The target was a nuclear transport factor 2 family protein from Mycobacteroides abscessus, possibly a single domain of it. Its binding site spanned helices, strands and loops, and mixed aromatic and aliphatic side chains with polar and charged ones.

Target sequence: MAALVPPLLASCAPRLSPEEEVRRDFDKRVEAYNAGDLARYNSFLCPSFISAINNSGLNTEPEKNLKDGLAAKGKLVVAGFDQVNISGDTATANVLLEYEKISTDVSYHPVMMTFKRANGTWKQCQI

The starting binder was a nanobody (VHH): QVKLEESGGGLVQAGRSLRLSCAASEHTFSLFAMGWFRQAPGKERESVAVISSSGSKTSYADSVKGRFTISRDNAKKTLYLQMNSLKPEDTAVYYCAALDDFSFDVESWGQGTQVTVSS

Predicted structure:
Amino acid sequence: MAALVPPLLASCAPRLSPEEEVRRDFDKRVEAYNAGDLARYNSFLCPSFISAINNSGLNTEPEKNLKDGLAAKGKLVVAGFDQVNISGDTATANVLLEYEKISTDVSYHPVMMTFKRANGTWKQCQI
Amino acid sequence: QVKLEESGGGLVQAGRSLRLSCAASEHTFSLFAMGWFRQAPGKERESVAVISSSGSKTSYADSVKGRFTISRDNAKKTLYLQMNSLKPEDTAVYYCAALDDFSFDVESWGQGTQVTVSS
């Protein structure tokens, strides 16, 4: 911890660009996934997306599925994050995700992810 | 290397059927949910159907419900889309995708196969 922090920092959060905010919030979502923290993970999703997943029947045991996925695949690793484009409250990014236990060579491809800003947080609203 | 390879696309008359396949090369296939997506010219890619890693749960876009059936064979590492009662509006490039079976983040895409439905 640097003792050289001036008093100004106590009153100001670092100003992040919208692109940096997208990365920050995605990293926090990955951290929540890796911690097995369902409630915190869901805070990075739009309510409409959570409702769609619940109504689909695809993930009826979300705590069990999260735990089982971590056990089988290992932790999620952000291996790439670039081409961030901001358009108002919508963002896209080119993201490469890998799993610790099952990634042994170049087998994953970056995918475009879409985010919507809501209440100061960049959230996933759709698949 | 892990690849998803779609096949079964082509030109078909409206009202007819087509079956798409997506072959995976990795033994970890059964750890992922899978989906079919499509992109028509000038439109954004949209979800068509998703199936859980075990195959026990499915979800469909409203536009294809009752006409399309997603299925998988984990022993053969193959995903299928049976497309019945095809309409010109179904014309698109169809992509298979592997998804995290908790988050539904897309982990990989196939190269796509063209489906063209003529009236």
């Amino acid at each position: 911890m640097a003792a050289l922090v001036p008093p100004l920092l106590a009153s100001c959060a670092p100003r992040l660009s919208p692109e940096e905010e997208v990365r920050r919030d995605f990293d926090k979502r990955v951290e929540a996934y890796n911690a097995g923290d369902l409630a915190r993970y869901n805070s990075f999703l739009c309510p409409s997306f959570i409702s769609a997943i619940n109504n689909s029947g695809l993930n009826t045991e979300p705590e069990k599925n999260l735990k089982d996925g971590l056990a089988a695949k290992g932790k999620l690793v952000v291996a790439g994050f670039d081409q961030v484009n901001i358009s108002g409250d919508t963002a896209t990014a080119n993201v490469l995700l890998e799993y610790e236990k099952i990634s042994t060579d170049v087998s994953y491809h970056p995918v475009m992810m879409t985010f919507k800003r809501a209440n100061g947080t960049w959230k996933q609203c759709q698949i | 290397q892990v690849k998803l390879e779609e096949s079964g696309g082509g030109l078909v008359q409206a009202g007819r059927s087509l079956r798409l396949s997506c072959a995976a090369s990795e033994h970890t296939f059964s750890l992922f949910a899978m989906g079919w997506f499509r992109q028509a010219p000038g439109k954004e890619r949209e979800s068509v159907a998703v199936i859980s890693s075990s195959g026990s749960k499915t979800s469909y876009a409203d536009s294809v419900k009752g006409r399309f059936t997603i299925s998988r064979d984990n022993a053969k590492k193959t995903l299928y889309l049976q497309m019945n009662s095809l309409k010109p509006e179904d014309t698109a490039v169809y992509y298979c995708a592997a998804l995290d079976d908790f988050s539904f983040d897309v982990e990989s895409w196939g190269q796509g196969t063209q489906v063209t439905v003529s009236s």

All structures and binding effects described here were predicted by computation, and none was measured in the laboratory. Residues are numbered sequentially along each chain, without an antibody numbering scheme.

At the start, the binder's CDR1 lay against target Lys73 and Ile102, its CDR2 lay against target Leu58, and its CDR3 reached across the site. Each step was made on the reference, the best design up to that point, and compared with it.

The first step, Phe102Met in CDR3, made predicted binding much weaker. The phenylalanine had rested among target Tyr33, Leu38, Tyr41, Pro62, Asn65 and Leu66, with a backbone hydrogen bond to target Asn59. The methionine variant could not be placed reliably on the target, so there were no new contacts to explain the loss. The starting design remained the reference.

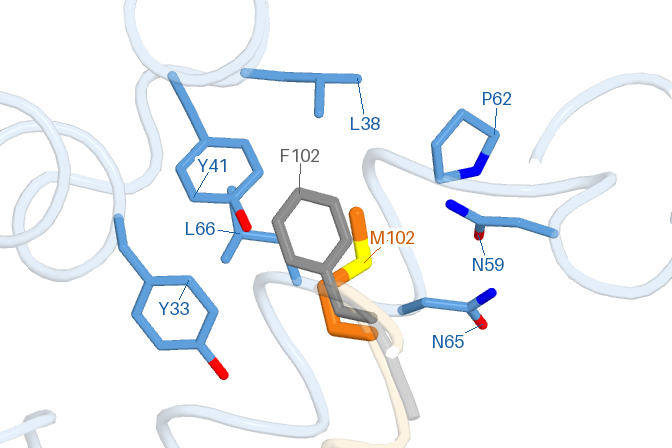
Phe102Met, with the old side chain in gray, the new one in orange, and target residues including Tyr33, Leu38 and Tyr41 in blue. Here and below, any dashes link polar atoms that lie close in one sampled model; the text follows the consensus of the predictions, so the two can differ.

Phe102Tyr, at the same position, also ranked far lower and was dropped. Tyrosine keeps the ring and adds only a hydroxyl, which may have lacked room or a partner where the phenylalanine had sat. That remained a guess, because again no dependable bound structure emerged.

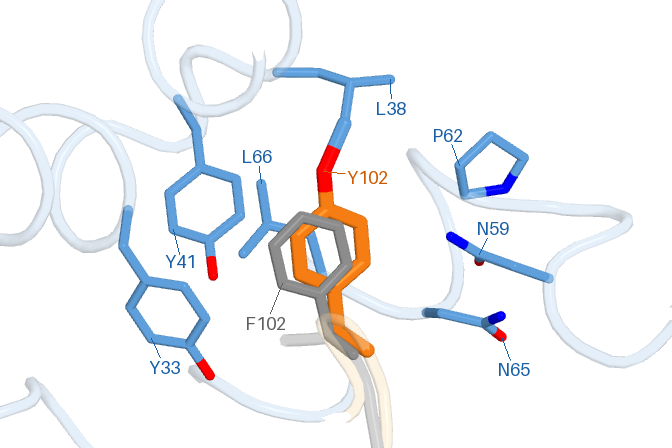
Phe102Tyr among target Tyr33, Leu38, Tyr41, Pro62, Asn65 and Leu66.

With Ser59Gly in CDR2, the modelled interface improved. Serine had leaned on target Leu58, whereas glycine only grazed target Ser56 and Leu58. Elsewhere, binder Phe104 reached target Ser56 and binder Trp109 reached target Ile127, although binder Asp101 lost its salt bridge to target Lys73. Removing the side chain may have let this face of the nanobody settle closer. This design became the reference.

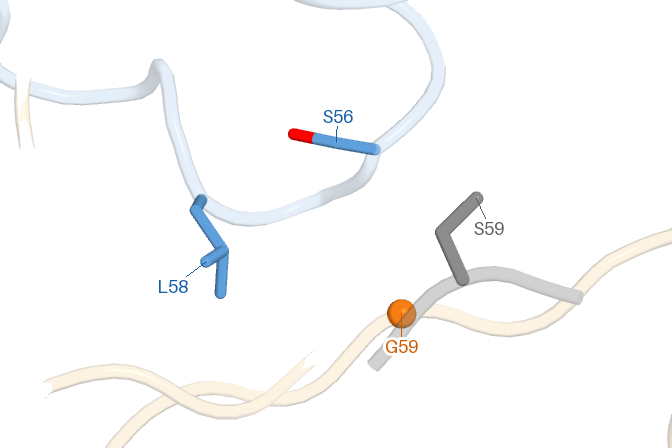
Ser59Gly beside target Ser56 and Leu58.

Val50Met and Thr58Ala in CDR2, together with Phe102Ala in CDR3, gave a better predicted binder. Binder position 50 stayed against target Leu58, and binder position 58 remained marginal. Alanine at 102 kept only target Asn65 and Leu66 from the ring's contacts, but binder Asp100 and Ser103 now lay against target Tyr33, and Ser103 gained a backbone hydrogen bond to target Tyr41. A small residue may have let the loop settle in a way that methionine and tyrosine had not, though no substitution could be credited alone. All three were carried forward.

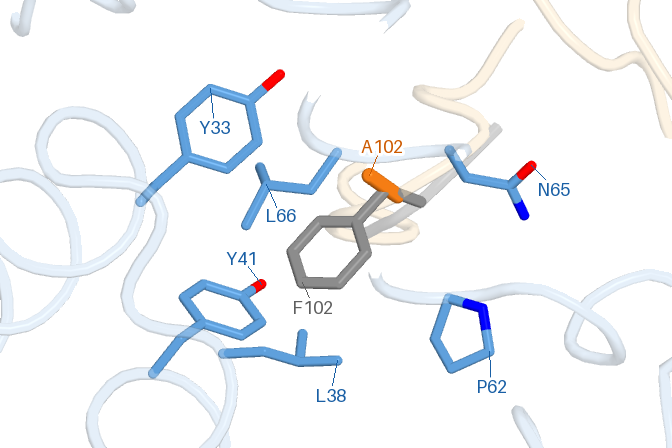
Phe102Ala with target Tyr33, Leu38, Tyr41, Pro62, Asn65 and Leu66.

Leu31Trp in CDR1 ranked lower than this new reference. Tryptophan touched the same target residues as leucine, Lys73 and Ile102, so its bulk found no new partner. Among other shifts, binder Phe32 lost contact with target Tyr99, which suggested that the larger ring disturbed its neighbour. Leucine was retained.

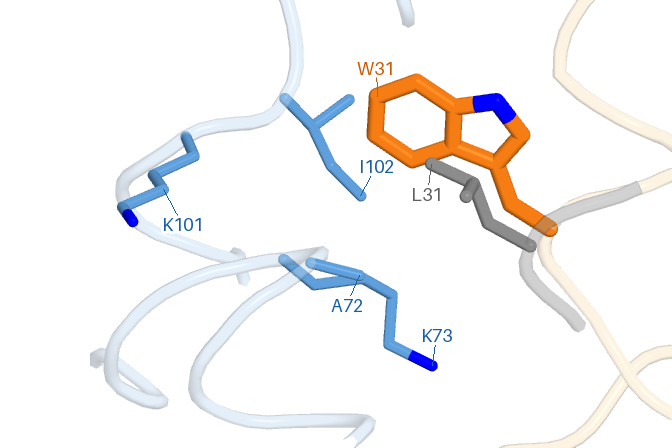
Leu31Trp near target Ala72, Lys73, Lys101 and Ile102.

Predicted binding was weaker after Phe32Val, one position along. The phenylalanine had spanned target Lys73, Tyr99 and Ile102, while valine scarcely reached Lys73, and binder Leu31 also came away from target Ile102. The short side chain probably could not cover this patch, and a new salt bridge from binder Glu107 to target Lys73 did not compensate. The reference stood.

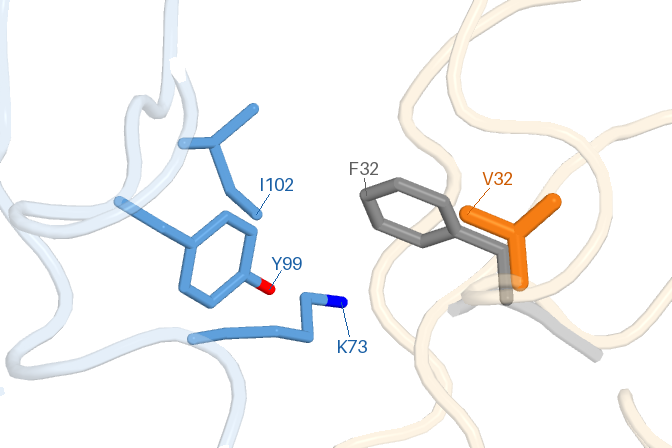
Phe32Val facing target Lys73, Tyr99 and Ile102.

The next step combined two reversions, Met50Val and Gly59Ser, with Asp101Leu in CDR3, and the modelled interface deteriorated sharply. In the reference, binder Gly59 made a backbone-to-backbone hydrogen bond with target Ser56; serine held no lasting contact. Valine still met target Leu58, and the new leucine rested on target Asn65, but binder Lys57 lost its hydrogen bond to target Thr60 and its salt bridge to target Glu61. A loosened CDR2 was a plausible cause, although the three effects could not be separated. None was kept.

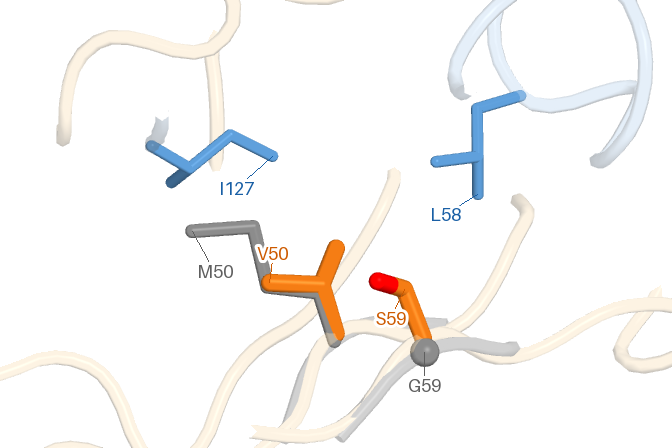
Met50Val and Gly59Ser with target Leu58 and Ile127, the old binder laid onto the new pose.

Asp105Leu in CDR3 made predicted binding stronger. The aspartate had formed a salt bridge with target Arg29 and touched target Leu97. Leucine gave up the charge pair and nestled among target Phe26, Arg29, Leu97 and Met113. Despite the arginine, this pocket appeared to be mostly hydrophobic, and burying a carboxylate can cost more in lost hydration than a salt bridge returns. Binder Leu31 and Asp101 also gained backbone hydrogen bonds, to target Lys73 and Asn65 respectively. The substitution joined the reference.

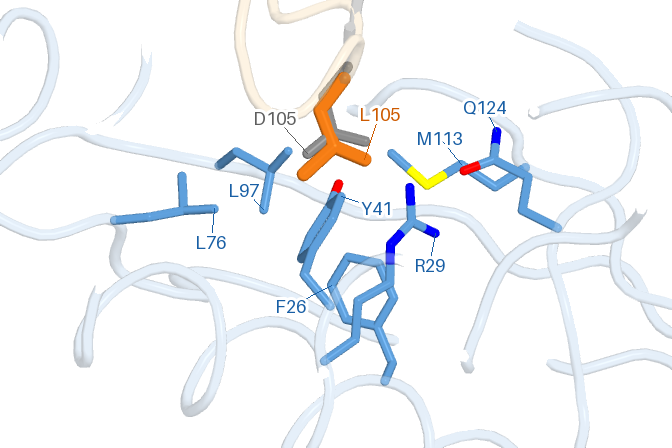
Asp105Leu surrounded by target residues including Phe26, Arg29, Leu97 and Met113.

Leu105Gly then produced a poorer predicted binder. Glycine kept none of the leucine's contacts, and the backbone hydrogen bonds just gained by binder Leu31 and Asp101 disappeared. This suggested that leucine had helped by filling the pocket as well as by removing a charge, although glycine may also have made the loop more flexible. Leucine stayed.

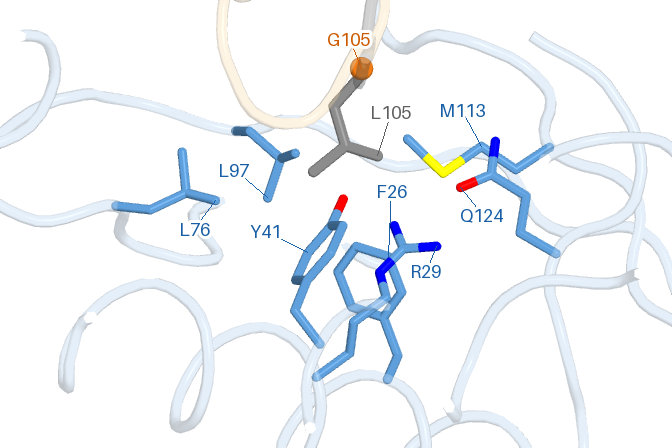
Leu105Gly with target residues including Phe26, Arg29, Leu97 and Met113.

A design carrying Gly59Ser, Asp100His and Leu105Val was much less likely to bind, by the model. Serine again lacked the backbone bond to target Ser56. Histidine lay against target Tyr33, Tyr41 and Leu76 but lost the aspartate's hydrogen bond to Tyr33 and its salt bridge to target Lys73. Valine met target Phe49 and Gln124 in place of the leucine's partners, and the binder shifted on the target. With several anchors altered together, no single one could be blamed, and the set was discarded.

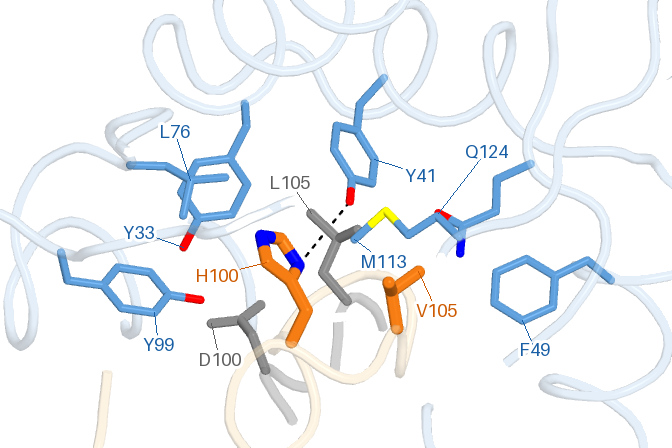
Leu105Val and Asp100His with target residues including Tyr33, Tyr41, Phe49, Leu76 and Gln124.

Ser103Lys in CDR3 ranked far lower. Lysine preserved the serine's contacts with target Tyr33 and Tyr41, extended to target Leu76, and hydrogen bonded to target Tyr99. However, binder Asp100 lost its hold on target Tyr33, including the hydrogen bond. The added contacts were probably outweighed by the cost of fitting a long, charged side chain into an aromatic recess and displacing a neighbour. Serine was retained.

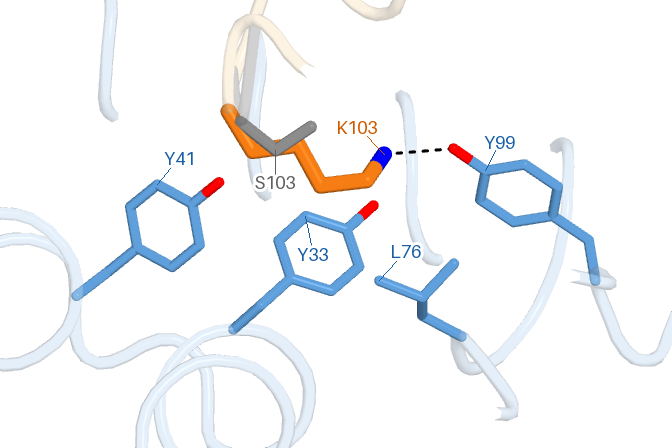
Ser103Lys among target Tyr33, Tyr41, Leu76 and Tyr99.

Glu107Ile, further along CDR3, left predicted binding essentially unchanged. Both side chains only skimmed target Tyr99, His109 and Val111, and contacts elsewhere were both gained and lost. The position seemed too peripheral for the swap from acidic to hydrophobic to matter, and the reference kept its glutamate.

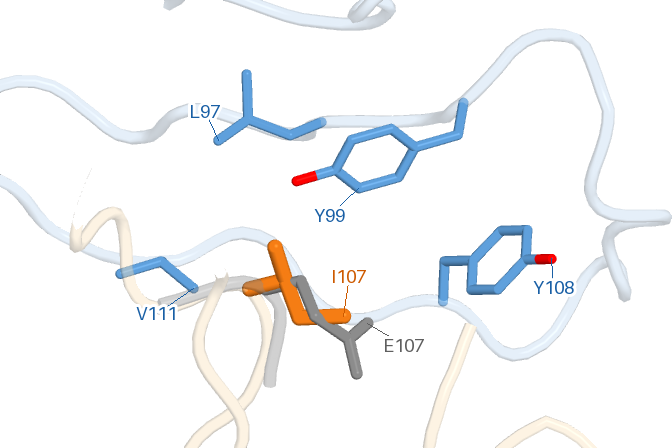
Glu107Ile near target Leu97, Tyr99, Tyr108 and Val111.

Three adjacent CDR3 substitutions, Leu99Tyr, Asp100Leu and Asp101Ile, yielded a far poorer predicted binder. Binder Leu99 had hardly reached target Ile127, but the aspartates had tied the loop to target Tyr33, Lys73 and Asn65. No trustworthy complex was obtained for the variant, so the loss of these polar links was only a possible explanation. The reference was unchanged.

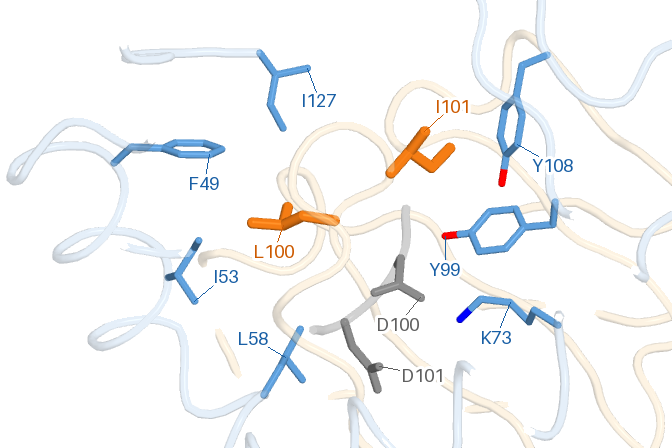
Asp100Leu and Asp101Ile with target residues including Leu58, Lys73, Tyr99 and Ile127.

With Thr28Ile in CDR1, the design ranked about level with the reference. Threonine had made only glancing contact with target Ile102, and isoleucine found no consistent partner. Extra hydrophobic surface apparently had little to meet at this edge of the site, and the substitution was not adopted.

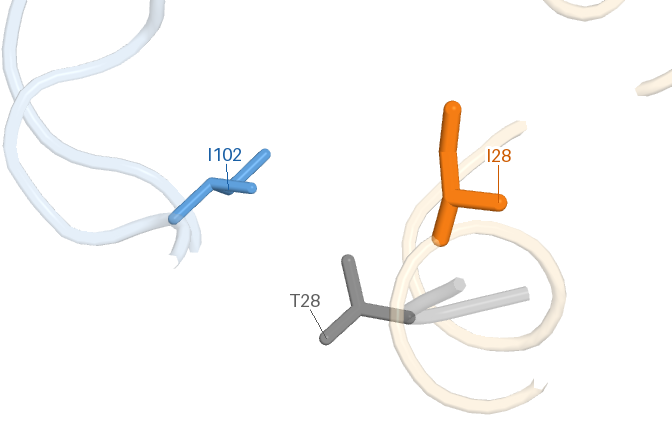
Thr28Ile beside target Ile102.

The modelled interface deteriorated greatly with Asp101Phe, Ser103Tyr and Phe104Met. Binder Phe104 had been seated among target Phe49, Ile53, Ser56, Leu58 and Ile127, of which methionine kept only Ile53. The new rings at binder positions 101 and 103 still touched target Asn65 and Tyr41 respectively, but the backbone hydrogen bonds to those residues were gone. Lost hydrophobic contact and crowding of the loop could both have contributed. All three were dropped.

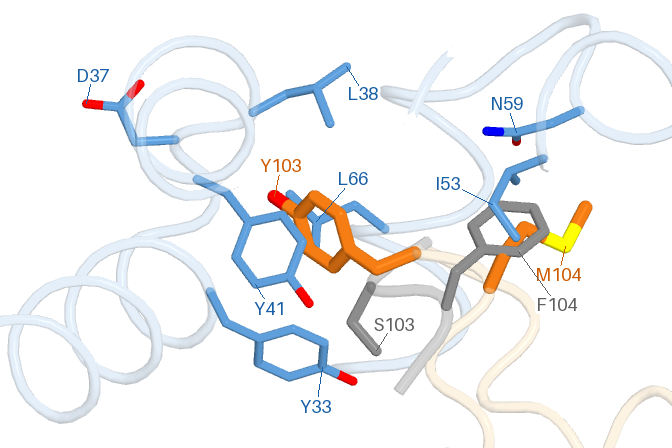
Phe104Met and Ser103Tyr with target residues including Tyr33, Leu38, Tyr41 and Ile53.

His27Val in CDR1, with Asp100Tyr and Ser103Ile in CDR3, weakened predicted binding. Valine merely brushed target Asp105. Tyrosine exchanged the aspartate's links to target Tyr33 and Lys73 for contacts with target Leu76, Leu97, Tyr99 and Tyr108, including a hydrogen bond to the Leu97 backbone. Isoleucine added target Leu76 but lacked the backbone bond to target Tyr41, and binder Phe32 left target Lys73 and Tyr99. The new contacts seemed not to repay those displaced, and the reference held.

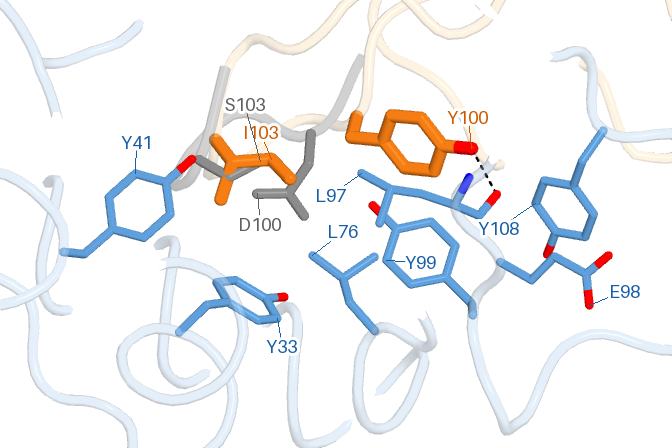
Asp100Tyr and Ser103Ile with target residues including Tyr33, Tyr41, Leu76, Leu97 and Tyr99.

Leu105Glu made the design less likely to bind, by the model. Glutamate restored the salt bridge to target Arg29, hydrogen bonded to target Tyr41 and still touched target Leu97, but it gave up target Phe26 and Met113. As with the original aspartate, charge pairing appeared to be worth less here than hydrophobic filling. Leucine was kept.

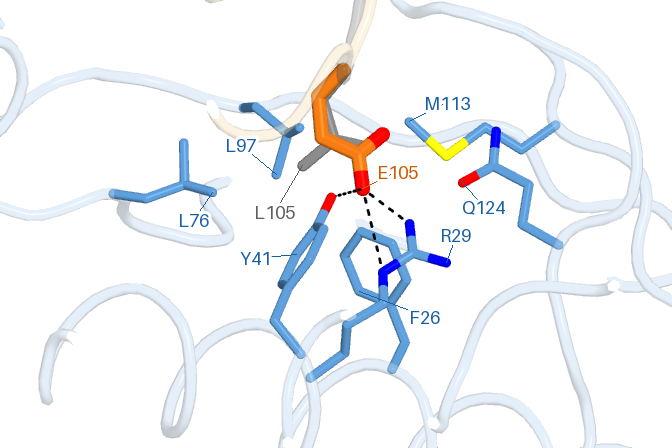
Leu105Glu with target residues including Phe26, Arg29, Tyr41, Leu97 and Met113.

The best design overall carried Val50Met, Thr58Ala, Ser59Gly, Phe102Ala and Asp105Leu. It ranked far higher than the starting nanobody, and its interface was predicted with confidence.

Final sequence: QVKLEESGGGLVQAGRSLRLSCAASEHTFSLFAMGWFRQAPGKERESVAMISSSGSKAGYADSVKGRFTISRDNAKKTLYLQMNSLKPEDTAVYYCAALDDASFLVESWGQGTQVTVSS

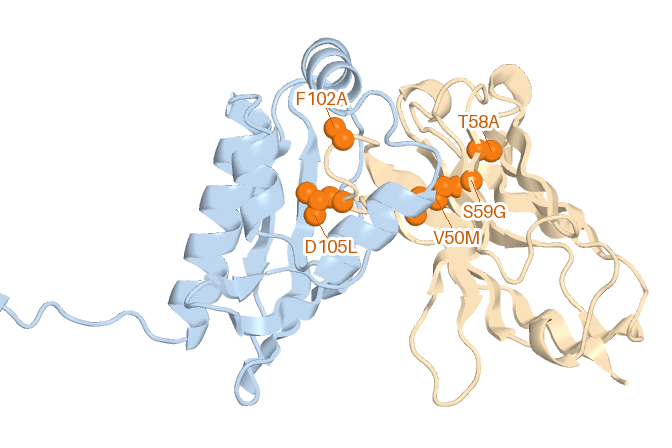
The whole final complex, with the target in pale blue, the binder in pale orange, and side chains that differ from the start as orange spheres.

Against this target, the predictions favored an interface carried mainly by CDR3. At binder position 105 they preferred leucine, filling the pocket of target Phe26, Arg29, Leu97 and Met113, over glycine or either acidic residue. Binder Phe104 covered the hydrophobic patch around target Phe49 and Ile53, and binder Asp100 linked target Tyr33 and Lys73, although both were only ever replaced alongside other residues. Between them, the favored loop had small side chains: serine at 103 and, as part of a combined step, alanine at 102.

Outside CDR3, the predictions favored glycine at binder position 59, close to the backbone of target Ser56, and binder Leu31 and Phe32 over target Lys73 and Ile102. Isoleucine at the peripheral binder positions 28 and 107 made little difference. The binder choices to avoid, by the model, were methionine or tyrosine at 102, lysine at 103, tryptophan at 31 and valine at 32, along with combinations that traded the polar links of CDR3 for bulk.